Replacements in a minibinder against a fimbrial protein

The target is a putative mannose-resistant/Proteus-like fimbrial protein from Yersiniaceae.

Target sequence: MNMNKMALATMLMCGSISLANAATGGQVNFEGSITDTPCSIHPDSVKQTVKLGAVSKPGLASGISGPEQKFKIQLLNCSFAMSTPAPGSPIGNNVSVTFTGPQGGYPGTGVTNTLLGITGSAKGASIQLIDYSSKPVILGQKTTLQELAQSSNTDLEFTAYLKPNPGVAASDIVEGNFTSTVNFIMNYE

Starting binder sequence: SFSLIPPISEYSDEAIEELIEELKELLKKGVSPEERRYIEQLLKMLENRDGPVYRITIESDDDN

Predicted starting complex, target first:
Amino acid sequence: MNMNKMALATMLMCGSISLANAATGGQVNFEGSITDTPCSIHPDSVKQTVKLGAVSKPGLASGISGPEQKFKIQLLNCSFAMSTPAPGSPIGNNVSVTFTGPQGGYPGTGVTNTLLGITGSAKGASIQLIDYSSKPVILGQKTTLQELAQSSNTDLEFTAYLKPNPGVAASDIVEGNFTSTVNFIMNYE
Amino acid sequence: SFSLIPPISEYSDEAIEELIEELKELLKKGVSPEERRYIEQLLKMLENRDGPVYRITIESDDDN
């Protein structure tokens, strides 16, 4: 194989001293973006980690869901165009969320994308998401439309919990750690 | 496997377009029915989005 690539990698590794010299003192980094959407989204809602904790295996095997955990999408300083005549009504002031992630449960057995799949050593369970109107989130579909007020701050509150896969045998539930990542977009209409 | 599909967060429009092309290439190579469903769902969201794509990680606990 390629000795030139190893020599090049070695030369780059000698630059580690310069990296140490570049990191002097404390610094503060400011990051963000300007988007062409009616609402800003709080930085805490842009990348979140939701911890479901330890869930009882015997409970799952008996068909009992794990504890519920809540998380928010925090909408800030929403600004909507107004209809005419005056006083007008807001236009585009209805929001919904579309979540996308691995499907849970048994695909093709009547599962309607209402469960979020997991990875890791745990097996036999999936994550249920519930929207701010107490309706199940359907992956790839819009959540319940929520009307927002002009110049408002609004928290869209969701619930997440682990539940046994539909029809899973108790012996197929395996204890372990799990993770799942779900992406979302905001919809305005 | 789903672990081959990276989560999306704060991607530029160019990075999202690159991801769209990669996902389409994965579909051409062939994937499981479960992976196809997820990839097609993700592509639909990415191609019809009104703004940025955000991310939530849901997990049991920290590794220990």
């Amino acid at each position: 194989m390629n000795m030139n690539k190893m020599a090049l990698a070695t030369m780059l590794m000698c630059g580690s001293i310069s990296l140490a010299n570049a990191a002097t003192g404390g610094q503060v980094n400011f990051e963000g973006s300007i988007t062409d959407t009616p609402c800003s989204i709080h930085p805490d809602s842009v990348k979140q980690t939701v911890k479901l904790g330890a869930v009882s295996k015997p409970g799952l095997a008996s068909g009992i869901s794990g504890p519920e955990q809540k998380f928010k999408i925090q909408l800030l300083n929403c600004s909507f165009a107004m209809s005419t005549p005056a006083p007008g009504s807001p236009i585009g002031n209805n929001v919904s969320v579309t979540f996308t992630g691995p499907q849970g449960g048994y695909p093709g057995t009547g599962v309607t994308n209402t469960l979020l799949g997991i990875t890791g050593s745990a097996k036999g369970a999936s994550i249920q998401l519930i929207d701010y109107s107490s309706k199940p989130v359907i992956l790839g579909q819009k959540t319940t439309l929520q009307e927002l007020a002009q110049s408002s701050n609004t928290d869209l509150e969701f619930t997440a919990y682990l539940k046994p896969n539909p029809g899973v045998a108790a012996s197929d539930i395996v204890e372990g750690n799990f993770t799942s990542t779900v992406n979302f977009i905001m919809n305005y209409e | 496997s789903f672990s081959l599909i990276p989560p999306i967060s704060e991607y530029s429009d160019e990075a999202i377009e690159e991801l769209i092309e990669e996902l389409k290439e994965l579909l051409k190579k062939g994937v499981s029915p479960e992976e196809r469903r997820y990839i097609e769902q993700l592509l639909k969201m990415l191609e019809n989005r009104d703004g940025p794509v955000y991310r939530i990680t849901i997990e049991s606990d920290d590794d220990n």

All structures, and all verdicts on whether binding rises, falls or holds, are computed rather than measured.

The first trial makes the replacements I8L/Y38H in the starting binder. Loop residue I8 grazes target N183, and helix residue Y38 rests on target T100, G101 and P102. What is the call: keep, cut, or indifferent?

Result: Cut; predicted binding worsens. L8 finds no stable partner and H38 loses T100. The smaller ring may cover this patch less well, though either replacement could be responsible. The starting binder remains the template, the best design so far, on which each trial builds.

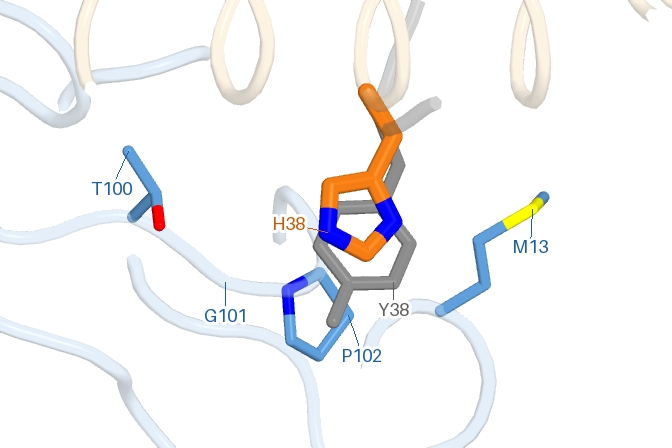
Y38H beside target T100, G101 and P102, with the old side chain gray, the new one orange and target residues blue. Each close-up shows one of several predicted models, with close polar atoms joined by dashes; some don't hold up in repeat predictions, and the text doesn't count them.

Binder strand residue R55 makes backbone hydrogen bonds with target V46 and Q48 and touches T181, while loop residue S60 bonds to target F178. Up, down, or flat: predicted binding after R55K/S60N?

Result: Down. N60 adds hydrogen bonds to target G53 and N177, but K55 loses the backbone pairing, which may outweigh that gain.

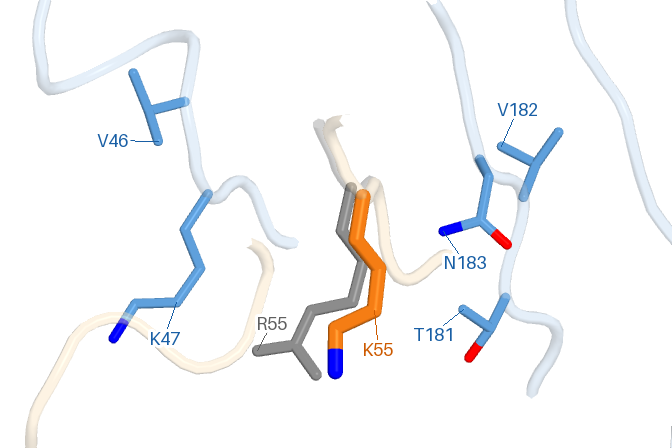
R55K near target V46, K47 and T181.

Binder Y38 lies against target T100 through P102, and loop residue G51 brushes target T37. Is predicted binding lower or higher after Y38V/G51H?

Result: Much lower, with no reliable placement of the binder. Valine may be too small to stand in for the ring, or the loop may need glycine's flexibility.

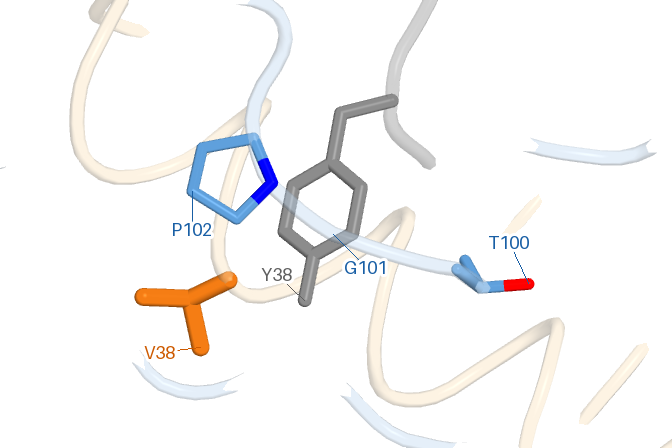
Y38V, overlaid on the template's pose, by target T100, G101 and P102.

Binder helix residue R37 hydrogen-bonds to target Q103, and I8 only skims target N183. Is the I8V/R37M variant predicted to bind less well than the template?

Result: No, about as well. V8 has no lasting contact, and M37 lies against target Q103 and V111. Nonpolar contact may compensate for the lost hydrogen bond. The template stays.

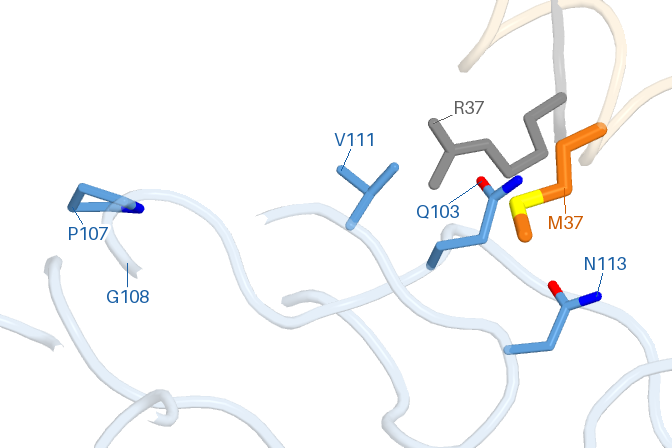
R37M near target Q103 and V111.

Binder helix residue Q41 touches target T100, L139 and G140 and bonds to the backbone of G101 and L139. Binder G51 is just within reach of target T37. Should Q41N/G51L be prioritized when choosing binders to make?

Result: No; predicted binding falls steeply, and no convincing complex emerges. Asparagine may be too short to reach the target backbone. Both variants that replace G51 fare very badly, but each carries a second change.

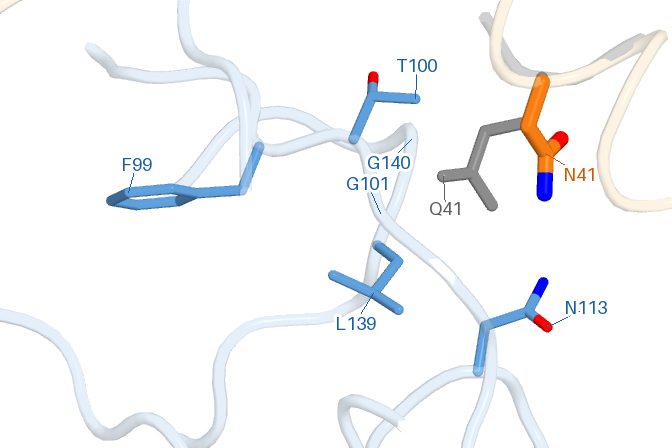
Q41N, overlaid on the template's pose, near target T100, G101, L139 and G140.

Binder strand residue I56 pairs its backbone with target V182 and nestles against Q48, F71 and F184, while I8 grazes target N183. Keep, cut, or indifferent on I8L/I56V?

Result: Indifferent; predicted binding is flat and the template stays. V56 keeps the same partners. L8 gains a backbone hydrogen bond to N183 as binder Y54 loses one, possibly an even trade.

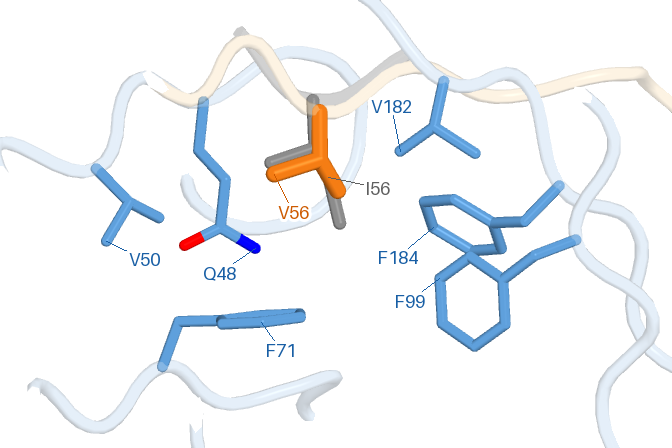
I56V among target Q48, F71, V182 and F184.

Binder R55 pairs with the backbone of target V46 and Q48 and leans on T181. Does predicted binding go up, down, or stay flat after R55D?

Result: Up, and this variant becomes the template. D55 keeps the pairing, touches target N183 and forms a salt bridge with target K47. Arginine and lysine both put positive charge near K47, so the likely benefit is attraction in place of repulsion.

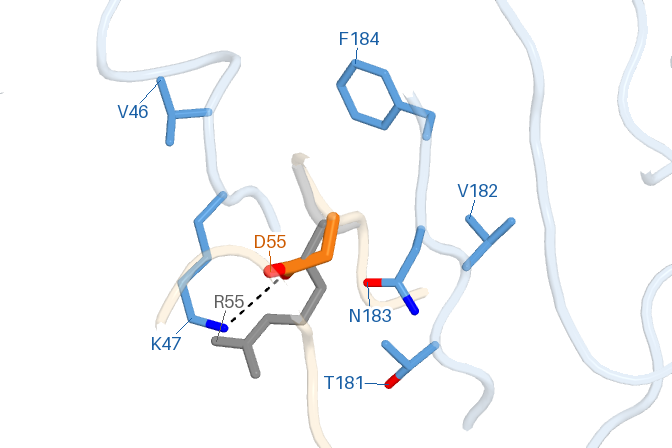
R55D near target V46, K47 and N183.

With D55 in place, binder I8 touches and hydrogen-bonds to target N183, and I56 still sits against target Q48, F71 and F184. Is predicted binding lower or higher after I8L/I56V on this template?

Result: Higher, and both replacements are carried forward. L8 retains N183, and V56 retains F71 and F184 but leaves Q48. Binder S9 gains contact with target V46, and binder T57 bonds to target T181. The same pair was neutral earlier, so its value appears to depend on D55, perhaps through a small shift in how the loop and strand sit.

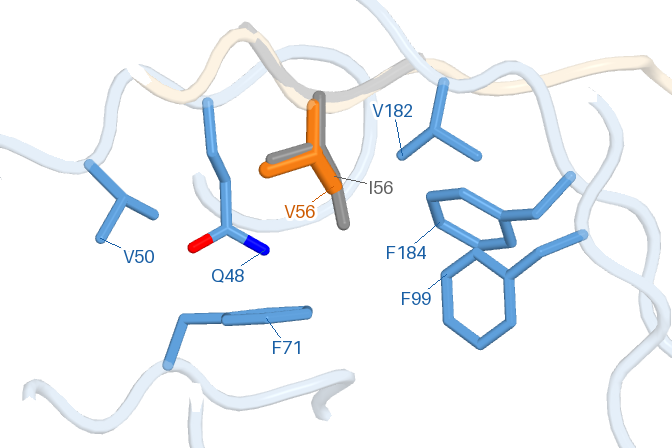
I56V with target Q48, F71 and F184.

Binder strand residue E59 pairs with the backbone of target V50 and L52, touches T49, forms a salt bridge with K51 and bonds to T179. Is the E59A variant expected to bind less well than the template?

Result: No, about as well, and the template stays. A59 loses the salt bridge and side-chain hydrogen bond but keeps the backbone pairing. Exposed salt bridges compete with water, which may explain why this one seems dispensable.

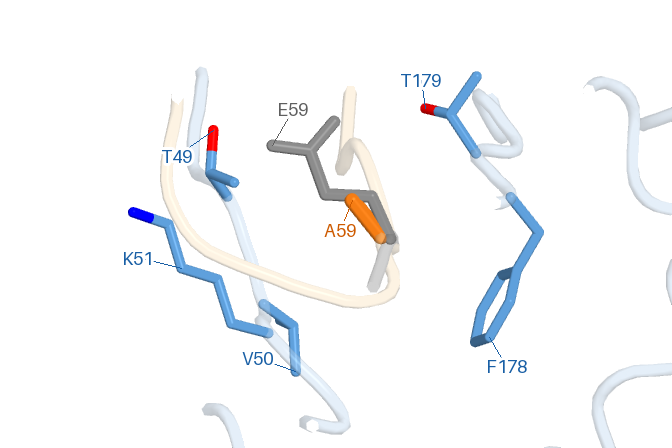
E59A near target T49, K51 and T179.

Binder Y38 now rests on target G101 and P102, and E59 reaches target K51 and T179. Does Y38H/E59A deserve priority?

Result: No; predicted binding falls. A59 again loses the salt bridge, while H38 keeps both of tyrosine's partners. Since E59A alone is neutral, histidine is the likelier cause, perhaps because it offers less nonpolar surface.

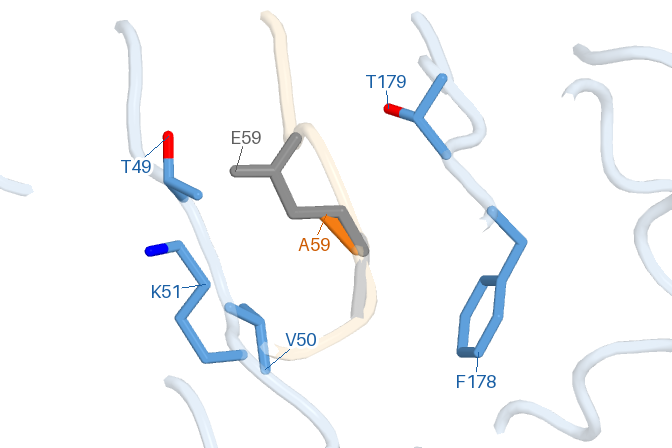
E59A beside target T49, V50, K51 and T179.

Binder loop residue S9 touches target V46. What is the call on S9A: keep, cut, or indifferent?

Result: Cut; predicted binding worsens. A9 still touches V46, but binder P7 leaves target T181 and binder L8 loses its hydrogen bond to target N183. The serine hydroxyl may help shape this loop.

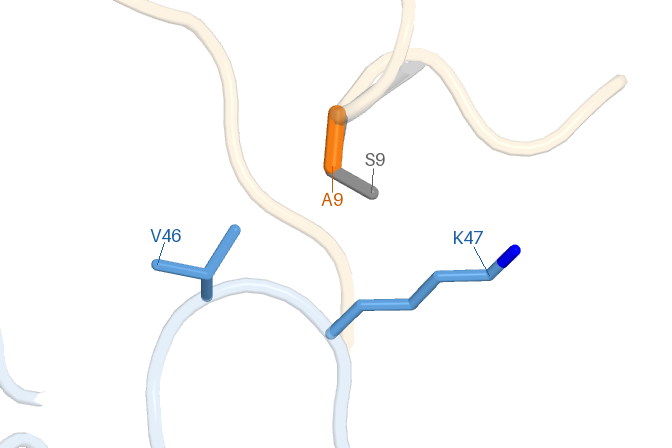
S9A near target V46 and K47.

Binder S9 meets target V46, and strand residue I58 fits against target V50, L52 and I127 while pairing with S180. Up, down, or flat: predicted binding after S9K/I58V?

Result: Far down. K9 has no settled contact, and the bond from binder L8 to target N183 disappears again. V58 keeps its partners but has less bulk to bury. A disturbed loop, an underfilled pocket or both could be responsible.

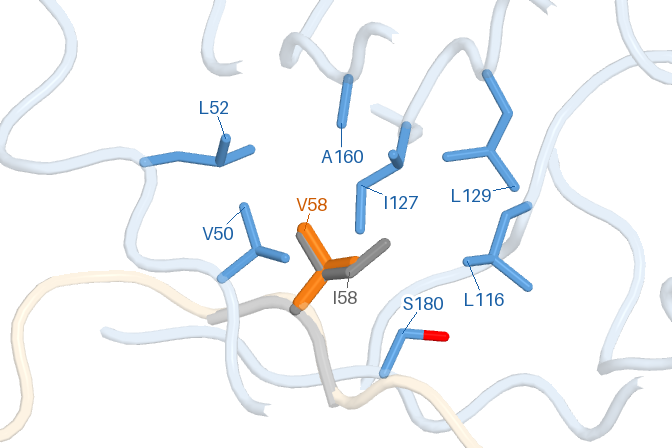
I58V among target V50, L52 and I127.

Binder D61, in the tail beyond the strand, hydrogen-bonds to the backbone of target G53. Is predicted binding lower or higher after D61K?

Result: Neither; essentially the same, so the template stays. K61 only brushes target K51 and N177, while binder S60 gains a bond to N177. This position is probably exposed enough to accept either charge.

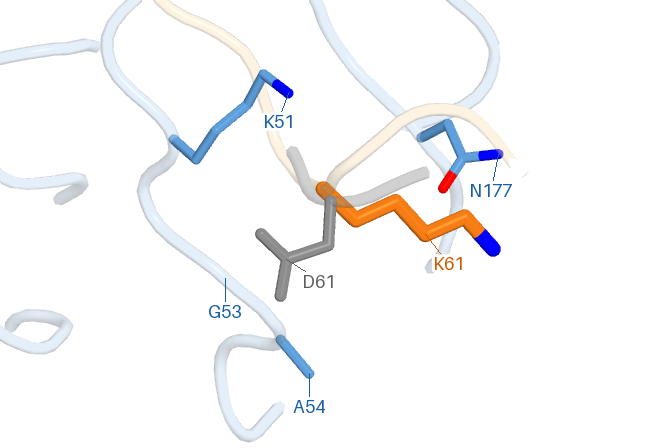
D61K near target K51, G53 and N177.

Binder helix residue L42 makes only slight contact with target T100. Is the L42K variant predicted to bind less well than the template?

Result: Yes, less well. K42 hydrogen-bonds to target T100 and N183, but binder L8 loses its bond to N183 and binder S9 leaves target V46. Lysine may displace the loop, or pay more for shedding water than its new bonds return.

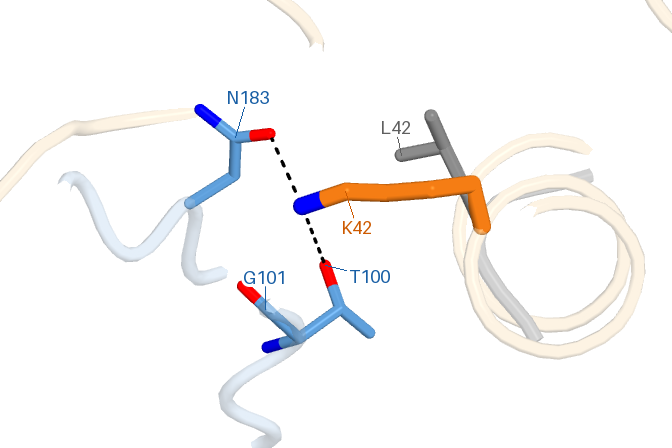
L42K by target T100, G101 and N183.

Binder loop residue P7 rests on target T181, and E59 engages target K51 and T179. Should P7S/E59A be prioritized?

Result: No particular reason; predicted binding is about unchanged and the template stays. S7 hydrogen-bonds to target K47, and A59 keeps its backbone pairing. Binder I5 now touches target P102 and T181, possibly making up for the proline.

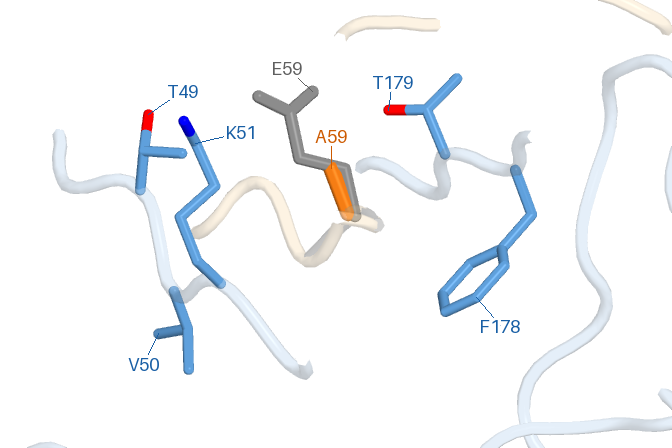
E59A with target T49, K51 and T179.

P7L puts a larger side chain where the binder's proline meets target T181. Keep, cut, or indifferent?

Result: Indifferent; predicted binding is flat, leaving the template in place. L7 only skims target K47 and T181, and binder I5 again moves in, so position 7 seems tolerant. Binder L8 loses its bond to target N183 here too, so that loss alone cannot explain the earlier declines.

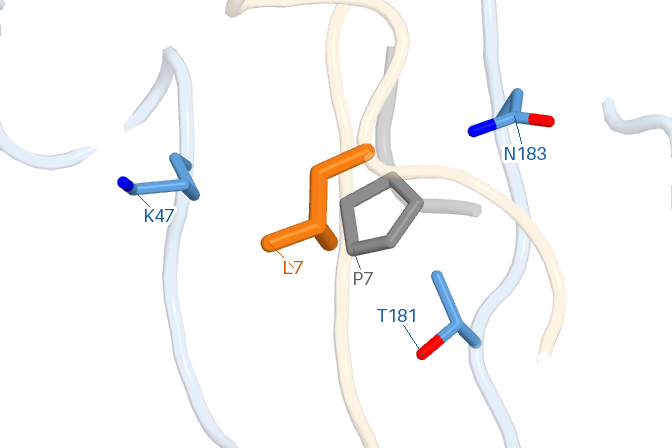
P7L near target K47, T181 and N183.

Binder loop residue P6 makes a backbone hydrogen bond to target N183, and L42 grazes target T100. Is predicted binding up, down, or flat after P6I/L42K?

Result: Sharply down, with no dependable model of the complex. L42K alone costs less, which suggests that losing the rigid proline adds damage, at least in this combination.

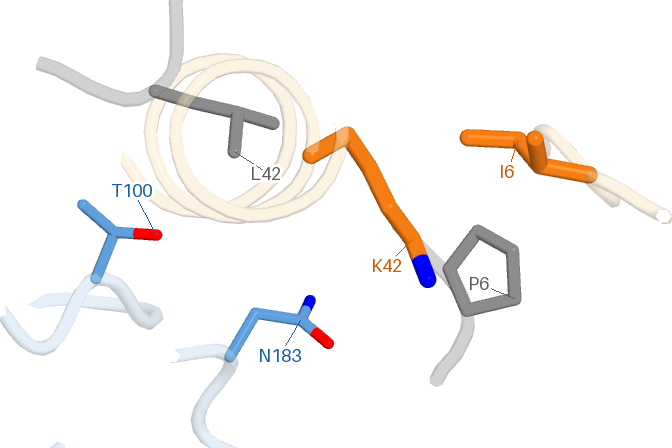
P6I/L42K, overlaid on the template's pose, near target T100 and N183.

Binder Q41 bonds to the backbone of target L139 and touches G140, while loop residue R49 lies on target I185. Is predicted binding lower or higher after Q41N/R49A?

Result: Lower. A49 still touches I185, but N41 scarcely reaches the target and loses the hydrogen bond. Glutamine's length may matter, as the earlier Q41N variant also hints, though neither trial isolates it.

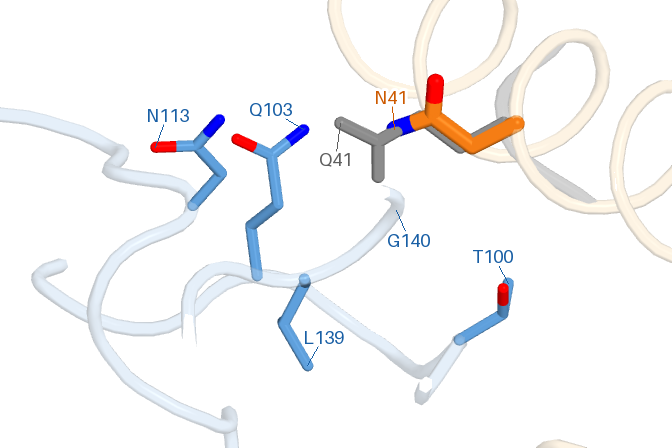
Q41N near target T100, L139 and G140.

The best design overall carries I8L/R55D/I56V. It is predicted to bind far better than the starting binder, with a confidently modelled interface.

Final binder sequence: SFSLIPPLSEYSDEAIEELIEELKELLKKGVSPEERRYIEQLLKMLENRDGPVYDVTIESDDDN

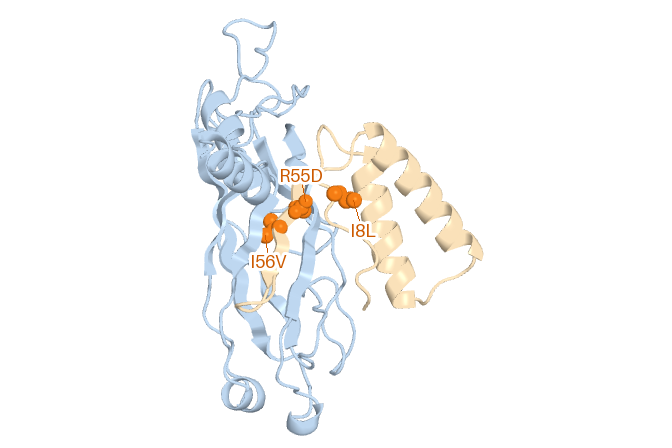
The whole final complex, with the target pale blue, the binder pale orange and side chains that differ from the start as orange spheres.

What does this target want from a binder? The predictions favor a strand, binder residues 54 through 60, whose backbone pairs with target V46 through L52 on one side and F178 through F184 on the other. Y54, V56 and I58 supply nonpolar side chains facing target I41, F71, F184, V50 and I127. The clearest gain comes from aspartate at binder position 55, opposite target K47, and L8 with V56 helps once it is present.

Around that strand, the predictions favor keeping binder P6 and S9 in the early loop, and tyrosine at 38, glutamine at 41 and leucine at 42 in the helix. Binder M45 touches target T98, T100 and N183 through I185 but is untested. Binder positions 7, 37, 59 and 61 tolerate the replacements tried. The predictions argue against positive charge at 55, lysine at 42 and replacing S9, and, on evidence from paired replacements only, against smaller side chains at 38, 41 or 58 and bulky ones in place of G51.